The target is a ubiquitin-like domain-containing protein from Erythranthe guttata.

Target sequence: MAAAGAQRVKEEKSEIIILNIQYNETGGQKYSFSTFTDVPLKEIFRKFCNNQDLIYGSIRFMIDGDRIRETQTPRDLKLEDGDLIDAFNDQIGGGCW

Starting antibody Fv, with heavy and light chains each numbered sequentially: VH: QVQLVQSGAEVKKPGSSVKVSCKVSGGTSDTYAINWVRQAPGQGLEWMGRILGGYGTTNYAQKFQGRVTITADESTSTAYMELSSLRSEDTAVYYCARQSFYKDEEIWGQGTMVTVSS VL: DIQMTQSPSSLSASVGDRVTITCQASQDIRIFINWYQHKPGKAPNLLISDLLNRQTGVPSRFSGSGSGTHFTFTISSLQPEDIATYYCQHIKSPDNQTFGQGTKLEIK

Here is the predicted structure of the unmutated complex.
């Protein structure tokens, strides 16, 4: 049988957590969202964009320097409660000249 | 705007199955969940399970695991809940509820009475 | 599964009274509690989500408080139209979103 510490490990990792989105255009203001770990992150990204009066496709969402794909879930990325996602205006490098 | 219209009342015999439909009208392309909740006569609300619209992911209360199947037909905007191996204690009003993840909005159907009697 | 123990099971109060209903969760659910109103002949109605989020159109006399395992739902000044059964629900996990047993509220 599992020890008490092993019982604290979430076997399914399916739960509701709070994630923070830090938007660099607002000086790094953090915005908190609750989500289930089996729901694609796209849903809180869309909510964030709506709350900020932004077009969803115009914002790049990143964790640890890597772009998040919209179909990924918190479970896929092994995100934990309180984790931080960075949001940037999506800068397309075309037209350098 | 968003309205959920459920199928009509049903009378079933023990051991049979029931499939209740929940048609969403006036909805947007928002991602949503459909939850199924029932209430037996004189009892409280009981959560049965949910399905994520568009993704098809389902979650069932342990009590109903193996007897309940929740599905959705995106082409008709209709969700279904099928409960098998019916017993008299499954007599209840069955509700569907749509939760929009995008707008923090929850809309309920009118309920479907299912009576299980021999 | 997380159990939600709601109390009292019924309660009678006068118009204008402050009414409180409590829920105790068998495990820590942090803030992930919803409160519902269910009037006879109607579908349930979500009043408050995630502890504090009053839904659109819900009067300000309805509020929630608490954290962890102990939660309180309050009607600050009872109105005649508030006759209903009230339920708490935890939403800690997608496969376990259990309701409390309900509290039937009547007007004296």

Every structure and outcome described here comes from computational prediction, and none is a laboratory measurement.

## Mutant 1: light D50N and S93G

The edits light D50N and S93G are predicted to be strongly deleterious. In the starting design, light D50 in CDR-L2 hydrogen-bonds to target S34, and light S93 in CDR-L3 grazes target S14, E15 and F36. The mutant cannot be placed reliably on the target. Losing the carboxylate or loosening the loop with glycine could be responsible. The starting design remains the current lead.

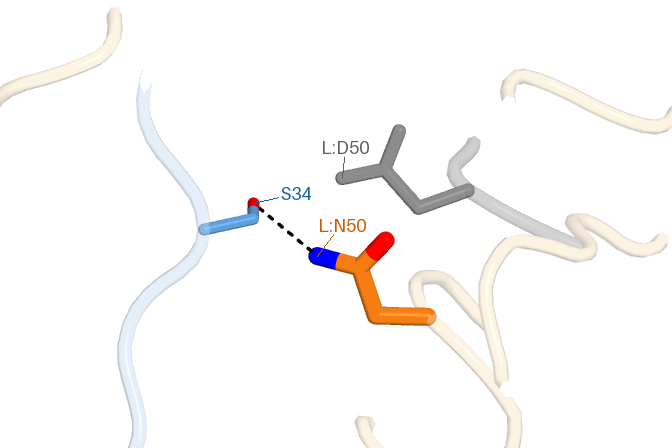
Light D50N with target S34, showing the old side chain in gray, the new one in orange and the target in blue. Dashes in these pictures mark polar contacts in a single prediction; the discussion ignores those that don't recur across predictions.

## Mutant 2: heavy Y55M and light P94V

Combining heavy Y55M with light P94V is predicted to be beneficial. Heavy M55 in CDR-H2 rests against target P40, as the tyrosine does. Light V94 in CDR-L3 keeps proline's contacts with target S14 and F36, gives up E15, and adds a main-chain hydrogen bond with S14. Valine has the backbone NH that proline lacks, which may help, although the edits are not separated. Heavy F101 also reaches target F36. Both edits are carried forward.

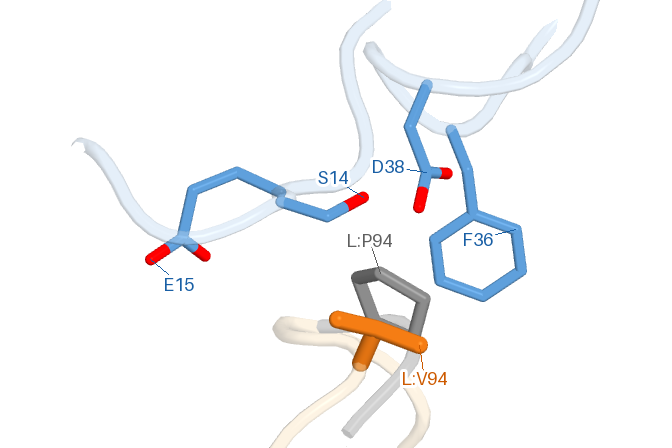
Light P94V with target S14, E15, F36 and D38.

## Mutant 3: light I29V

Light I29V is predicted to be beneficial. Neither side chain makes lasting contact with the target from this CDR-L1 position, so the effect is probably indirect. Light D1 and I2 now engage target E12, while the salt bridge from heavy D30 to target R46 and the side-on contact of light V94 with target S14 disappear. The smaller valine may let the nearby N-terminus settle differently. The edit joins the current lead.

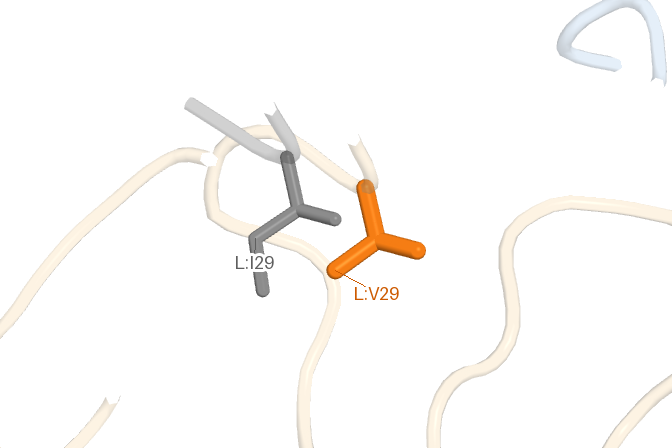
Light I29V, with no target residue near enough to be drawn.

## Mutant 4: light Q97Y

For light Q97Y, the predicted effect is deleterious. Tyrosine turns a marginal CDR-L3 contact with target F36 into real packing, and heavy D30 regains its salt bridge with target R46. However, light D1 and I2 let go of target E12. The bulky ring may reposition the target at a cost that outweighs the new contacts. Light Q97 is retained.

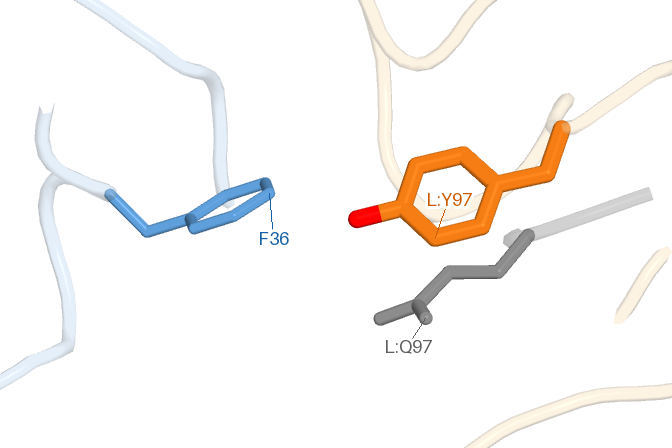
Light Q97Y with target F36.

## Mutant 5: heavy Y102F and light N96D

Together, heavy Y102F and light N96D are predicted to be neutral. Heavy F102 in CDR-H3 lies against the target helix at R46 and K47, like the tyrosine, and also reaches N50. Light D96 loses asparagine's contact with target E12, plausibly through charge repulsion, and light D1 and I2 leave E12 too. The hydroxyl of heavy Y102 may be dispensable, or opposing effects may cancel. Neither edit is kept.

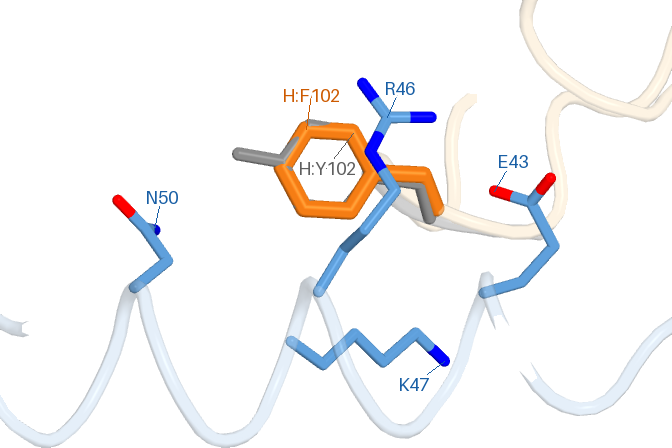
Heavy Y102F with target E43, R46, K47 and N50.

## Mutant 6: heavy D30Y and light F32L

Heavy D30Y paired with light F32L is predicted to be deleterious. Tyrosine removes a negative charge near target E43 but finds no stable partner. Light L32 in CDR-L1 still meets target I16 and I18, as phenylalanine does. The binder nevertheless changes position, and heavy R50 loses its salt bridge with target D38. That rearrangement may explain the cost, though it cannot be traced to either edit. The current lead is unchanged.

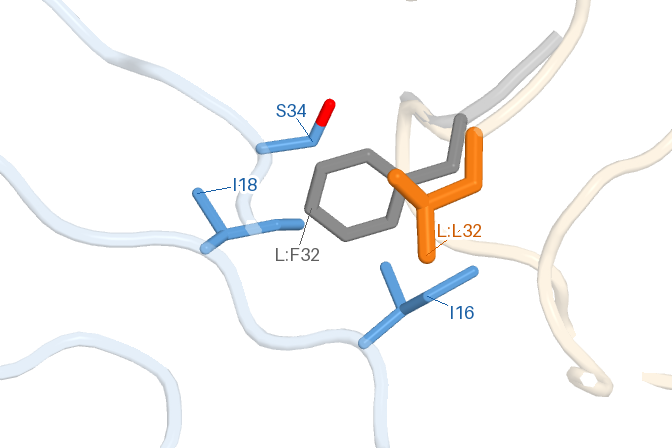
Light F32L with target I16, I18 and S34, the old binder superimposed on the new pose.

## Mutant 7: heavy Q99F and light I91L

The combination of heavy Q99F and light I91L is predicted to be beneficial. Heavy Q99 in CDR-H3 only skims target F36, and F99 has no persistent target contact. Light L91 in CDR-L3 touches target I16 and F36 more lightly than isoleucine does. These local contacts do not explain the gain. Elsewhere, heavy D30 recovers its salt bridge with target R46 and the heavy F101 backbone hydrogen-bonds to target K47, suggesting an indirect adjustment of the loops. Both edits enter the current lead.

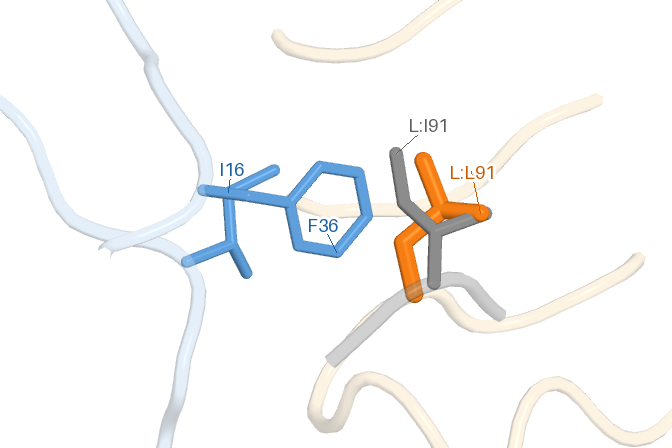
Light I91L with target I16 and F36.

## Mutant 8: heavy R50Q and light V94L

Introducing heavy R50Q and light V94L is predicted to be deleterious. Uncharged glutamine cannot replace the salt bridge from heavy R50 in CDR-H2 to target D38, and neighboring heavy L52 also leaves D38. Light L94 stays against target F36 but trades valine's contacts with E15 for contacts with S14 as the binder reorients. The missing charge pair is a plausible cause, although the larger leucine may contribute. Both edits are dropped.

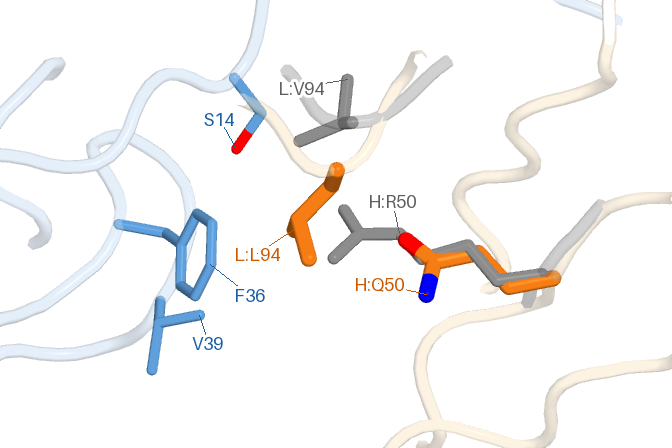
Light V94L and heavy R50Q with target S14, F36 and V39, the old binder superimposed on the new pose.

## Mutant 9: heavy N59K and light F32M

Heavy N59K with light F32M is predicted to be strongly deleterious. Asparagine in CDR-H2 is in faint contact with target D38, whereas lysine brings a positive charge near target R75. Light F32 spans target I16, I17 and I18, but methionine reaches only I16. The backbone hydrogen bonds from light K92 and V94 to target E15 also vanish. Repulsion and reduced hydrophobic coverage could both matter. The current lead stands.

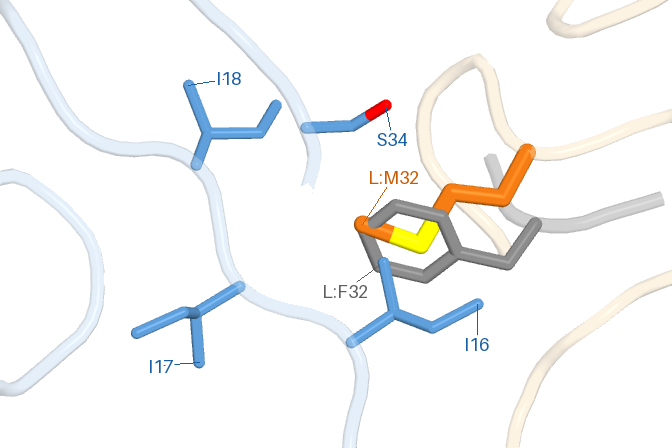
Light F32M with target I16, I17, I18 and S34.

## Mutant 10: heavy T31R and light F32T

The predicted effect of heavy T31R and light F32T is strongly deleterious. In the current lead, heavy T31 in CDR-H1 nestles against target V39 and E43, hydrogen-bonding to E43 through both side chain and backbone. The mutant yields no trustworthy binding geometry. Arginine may be too long for that site despite its complementary charge, and threonine at light 32 may be too small and polar to cover the target isoleucines. Neither edit is adopted.

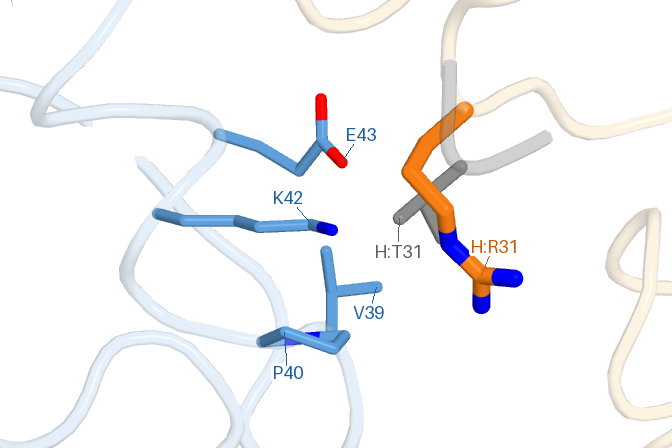
Heavy T31R with target V39, P40, K42 and E43.

## Mutant 11: heavy F101E

On its own, heavy F101E is predicted to be strongly deleterious. The CDR-H3 phenylalanine sits against target F36, V39 and E43. Glutamate keeps V39 and hydrogen-bonds to target T35 and the F36 backbone, but gives up the rest of that packing. Light K92 and V94 also lose their hydrogen bonds to target E15. Polar contacts appear to be a poor substitute for a ring in this largely hydrophobic site. Heavy F101 stays.

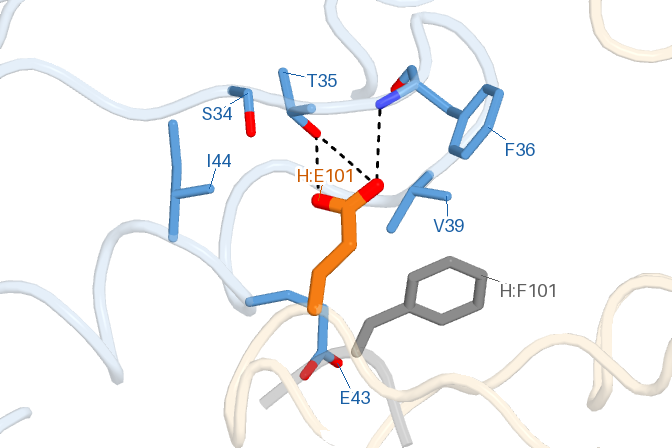
Heavy F101E with target S34, T35, F36, V39, E43 and I44.

## Mutant 12: light Q97E

Light Q97E is predicted to be strongly deleterious. Glutamine and glutamate both just brush target F36, yet the binder moves, light K92 leaves target S14, and light K92 and V94 lose their hydrogen bonds to target E15. Because the side chains are similar in size, the added charge is the likely cause. Taken with mutant 4, this suggests that the position suits a neutral residue of moderate size. The edit is rejected.

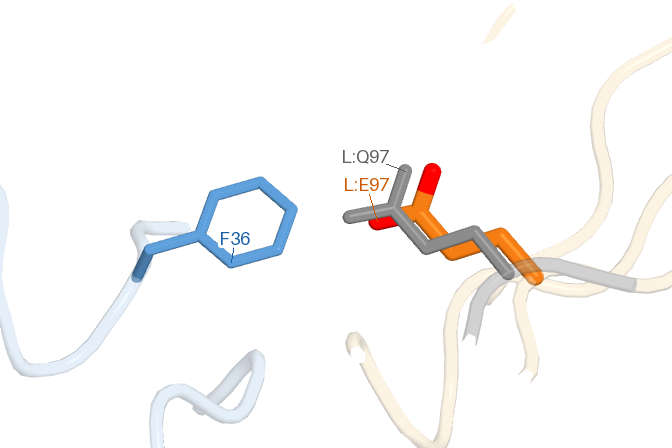
Light Q97E with target F36.

## Mutant 13: heavy R50Y and light F32I

Heavy R50Y alongside light F32I is predicted to be deleterious. Tyrosine exchanges the salt bridge with target D38 for contact with F36. Light I32 meets target I18 and S34 but misses I16 and I17. The binder sits differently, and light K92 loses its main-chain bond with target E15. The new hydrophobic contacts apparently fail to compensate, though the share of each edit is unknown. The current lead is retained.

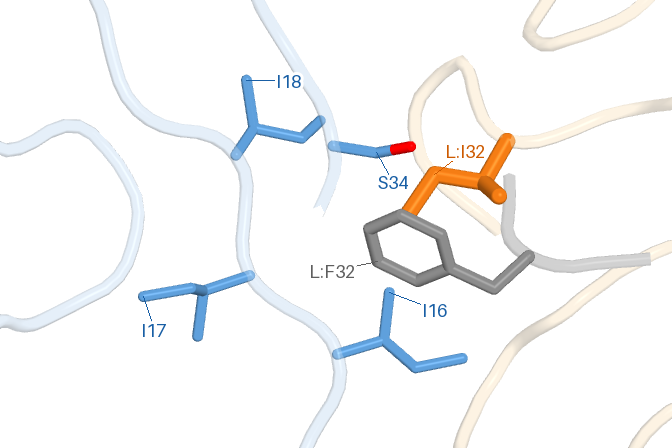
Light F32I with target I16, I17, I18 and S34, the old binder superimposed on the new pose.

## Mutant 14: heavy M55N

The single edit heavy M55N is predicted to be neutral. The shorter, polar asparagine loses methionine's contact with target P40, and the remaining interface is essentially unchanged. That contact therefore seems to contribute little. Heavy M55 remains in the current lead.

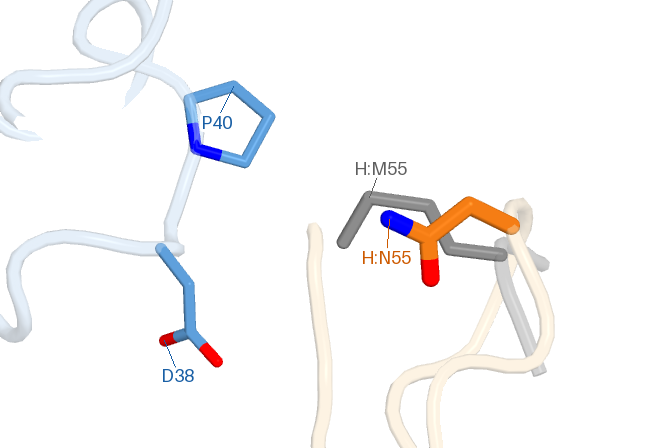
Heavy M55N with target D38 and P40.

## Mutant 15: heavy D104Q

With heavy D104Q, the prediction is a deleterious effect. The CDR-H3 aspartate forms a salt bridge with target K47, whereas glutamine makes only glancing contact. The heavy F101 backbone also loses its hydrogen bond to K47, suggesting that the carboxylate holds this lysine in place for both interactions. The edit is discarded.

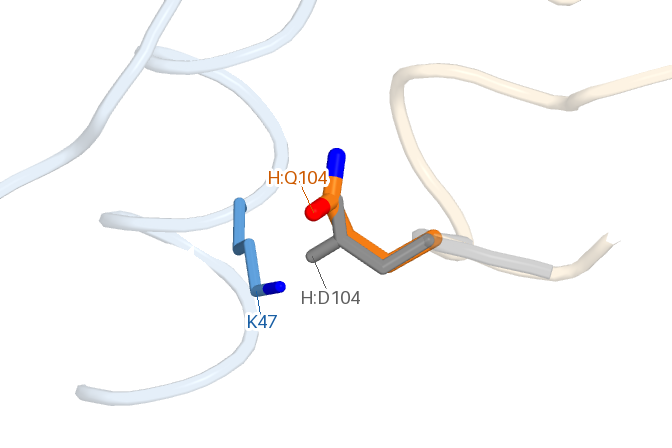
Heavy D104Q with target K47.

## Mutant 16: heavy Y102D

Heavy Y102D is predicted to be deleterious. Tyrosine lies along target R46 and K47. Aspartate still touches R46 but forms no salt bridge, loses K47, and puts a negative charge beside target E43. The hydrogen bond from heavy F101 to target K47 also breaks. Together with mutant 5, this suggests that these long basic side chains are better met here by an aromatic ring than by a short acid. Heavy Y102 is kept.

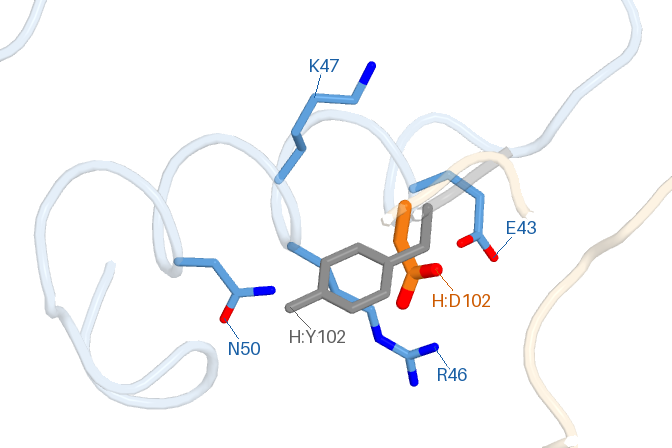
Heavy Y102D with target E43, R46, K47 and N50.

## Final design and target preferences

Mutant 7 is the best design overall, carrying heavy Y55M and Q99F and light I29V, I91L and P94V. Together, these edits are predicted to be strongly beneficial relative to the starting design, and the interface is modelled with confidence.

Final sequence: VH: QVQLVQSGAEVKKPGSSVKVSCKVSGGTSDTYAINWVRQAPGQGLEWMGRILGGMGTTNYAQKFQGRVTITADESTSTAYMELSSLRSEDTAVYYCARFSFYKDEEIWGQGTMVTVSS VL: DIQMTQSPSSLSASVGDRVTITCQASQDVRIFINWYQHKPGKAPNLLISDLLNRQTGVPSRFSGSGSGTHFTFTISSLQPEDIATYYCQHLKSVDNQTFGQGTKLEIK

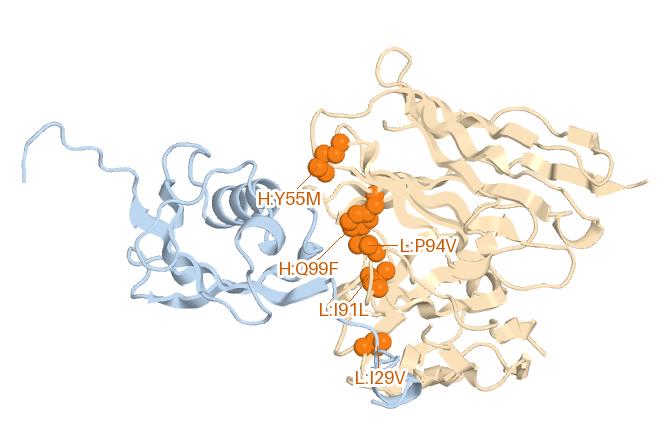
The final complex, with the target in pale blue, the binder in pale orange and side chains that differ from the start as orange spheres.

On the heavy chain, the predictions favor an aromatic residue at 101 against target F36, V39 and E43, another at 102 along target R46 and K47, and an acid at 104 paired with K47. They also support heavy R50 opposite target D38 and a compact hydrogen-bonding residue at heavy 31 beside target E43, although these are changed only in paired edits. Heavy 55 appears tolerant.

On the light chain, the predictions favor phenylalanine at 32 over target I16, I17 and I18; every replacement fares worse, though always alongside a heavy-chain edit. They also favor valine at light 29, glutamine at light 97, and a CDR-L3 conformation in which light K92 and V94 hydrogen-bond to target E15 through their backbones.

The changes to avoid are acids at heavy 101, heavy 102 or light 97, a bulky ring at light 97, loss of the charge pair with target K47 and, less certainly, loss of the pair with target D38 or a positive charge near target R75.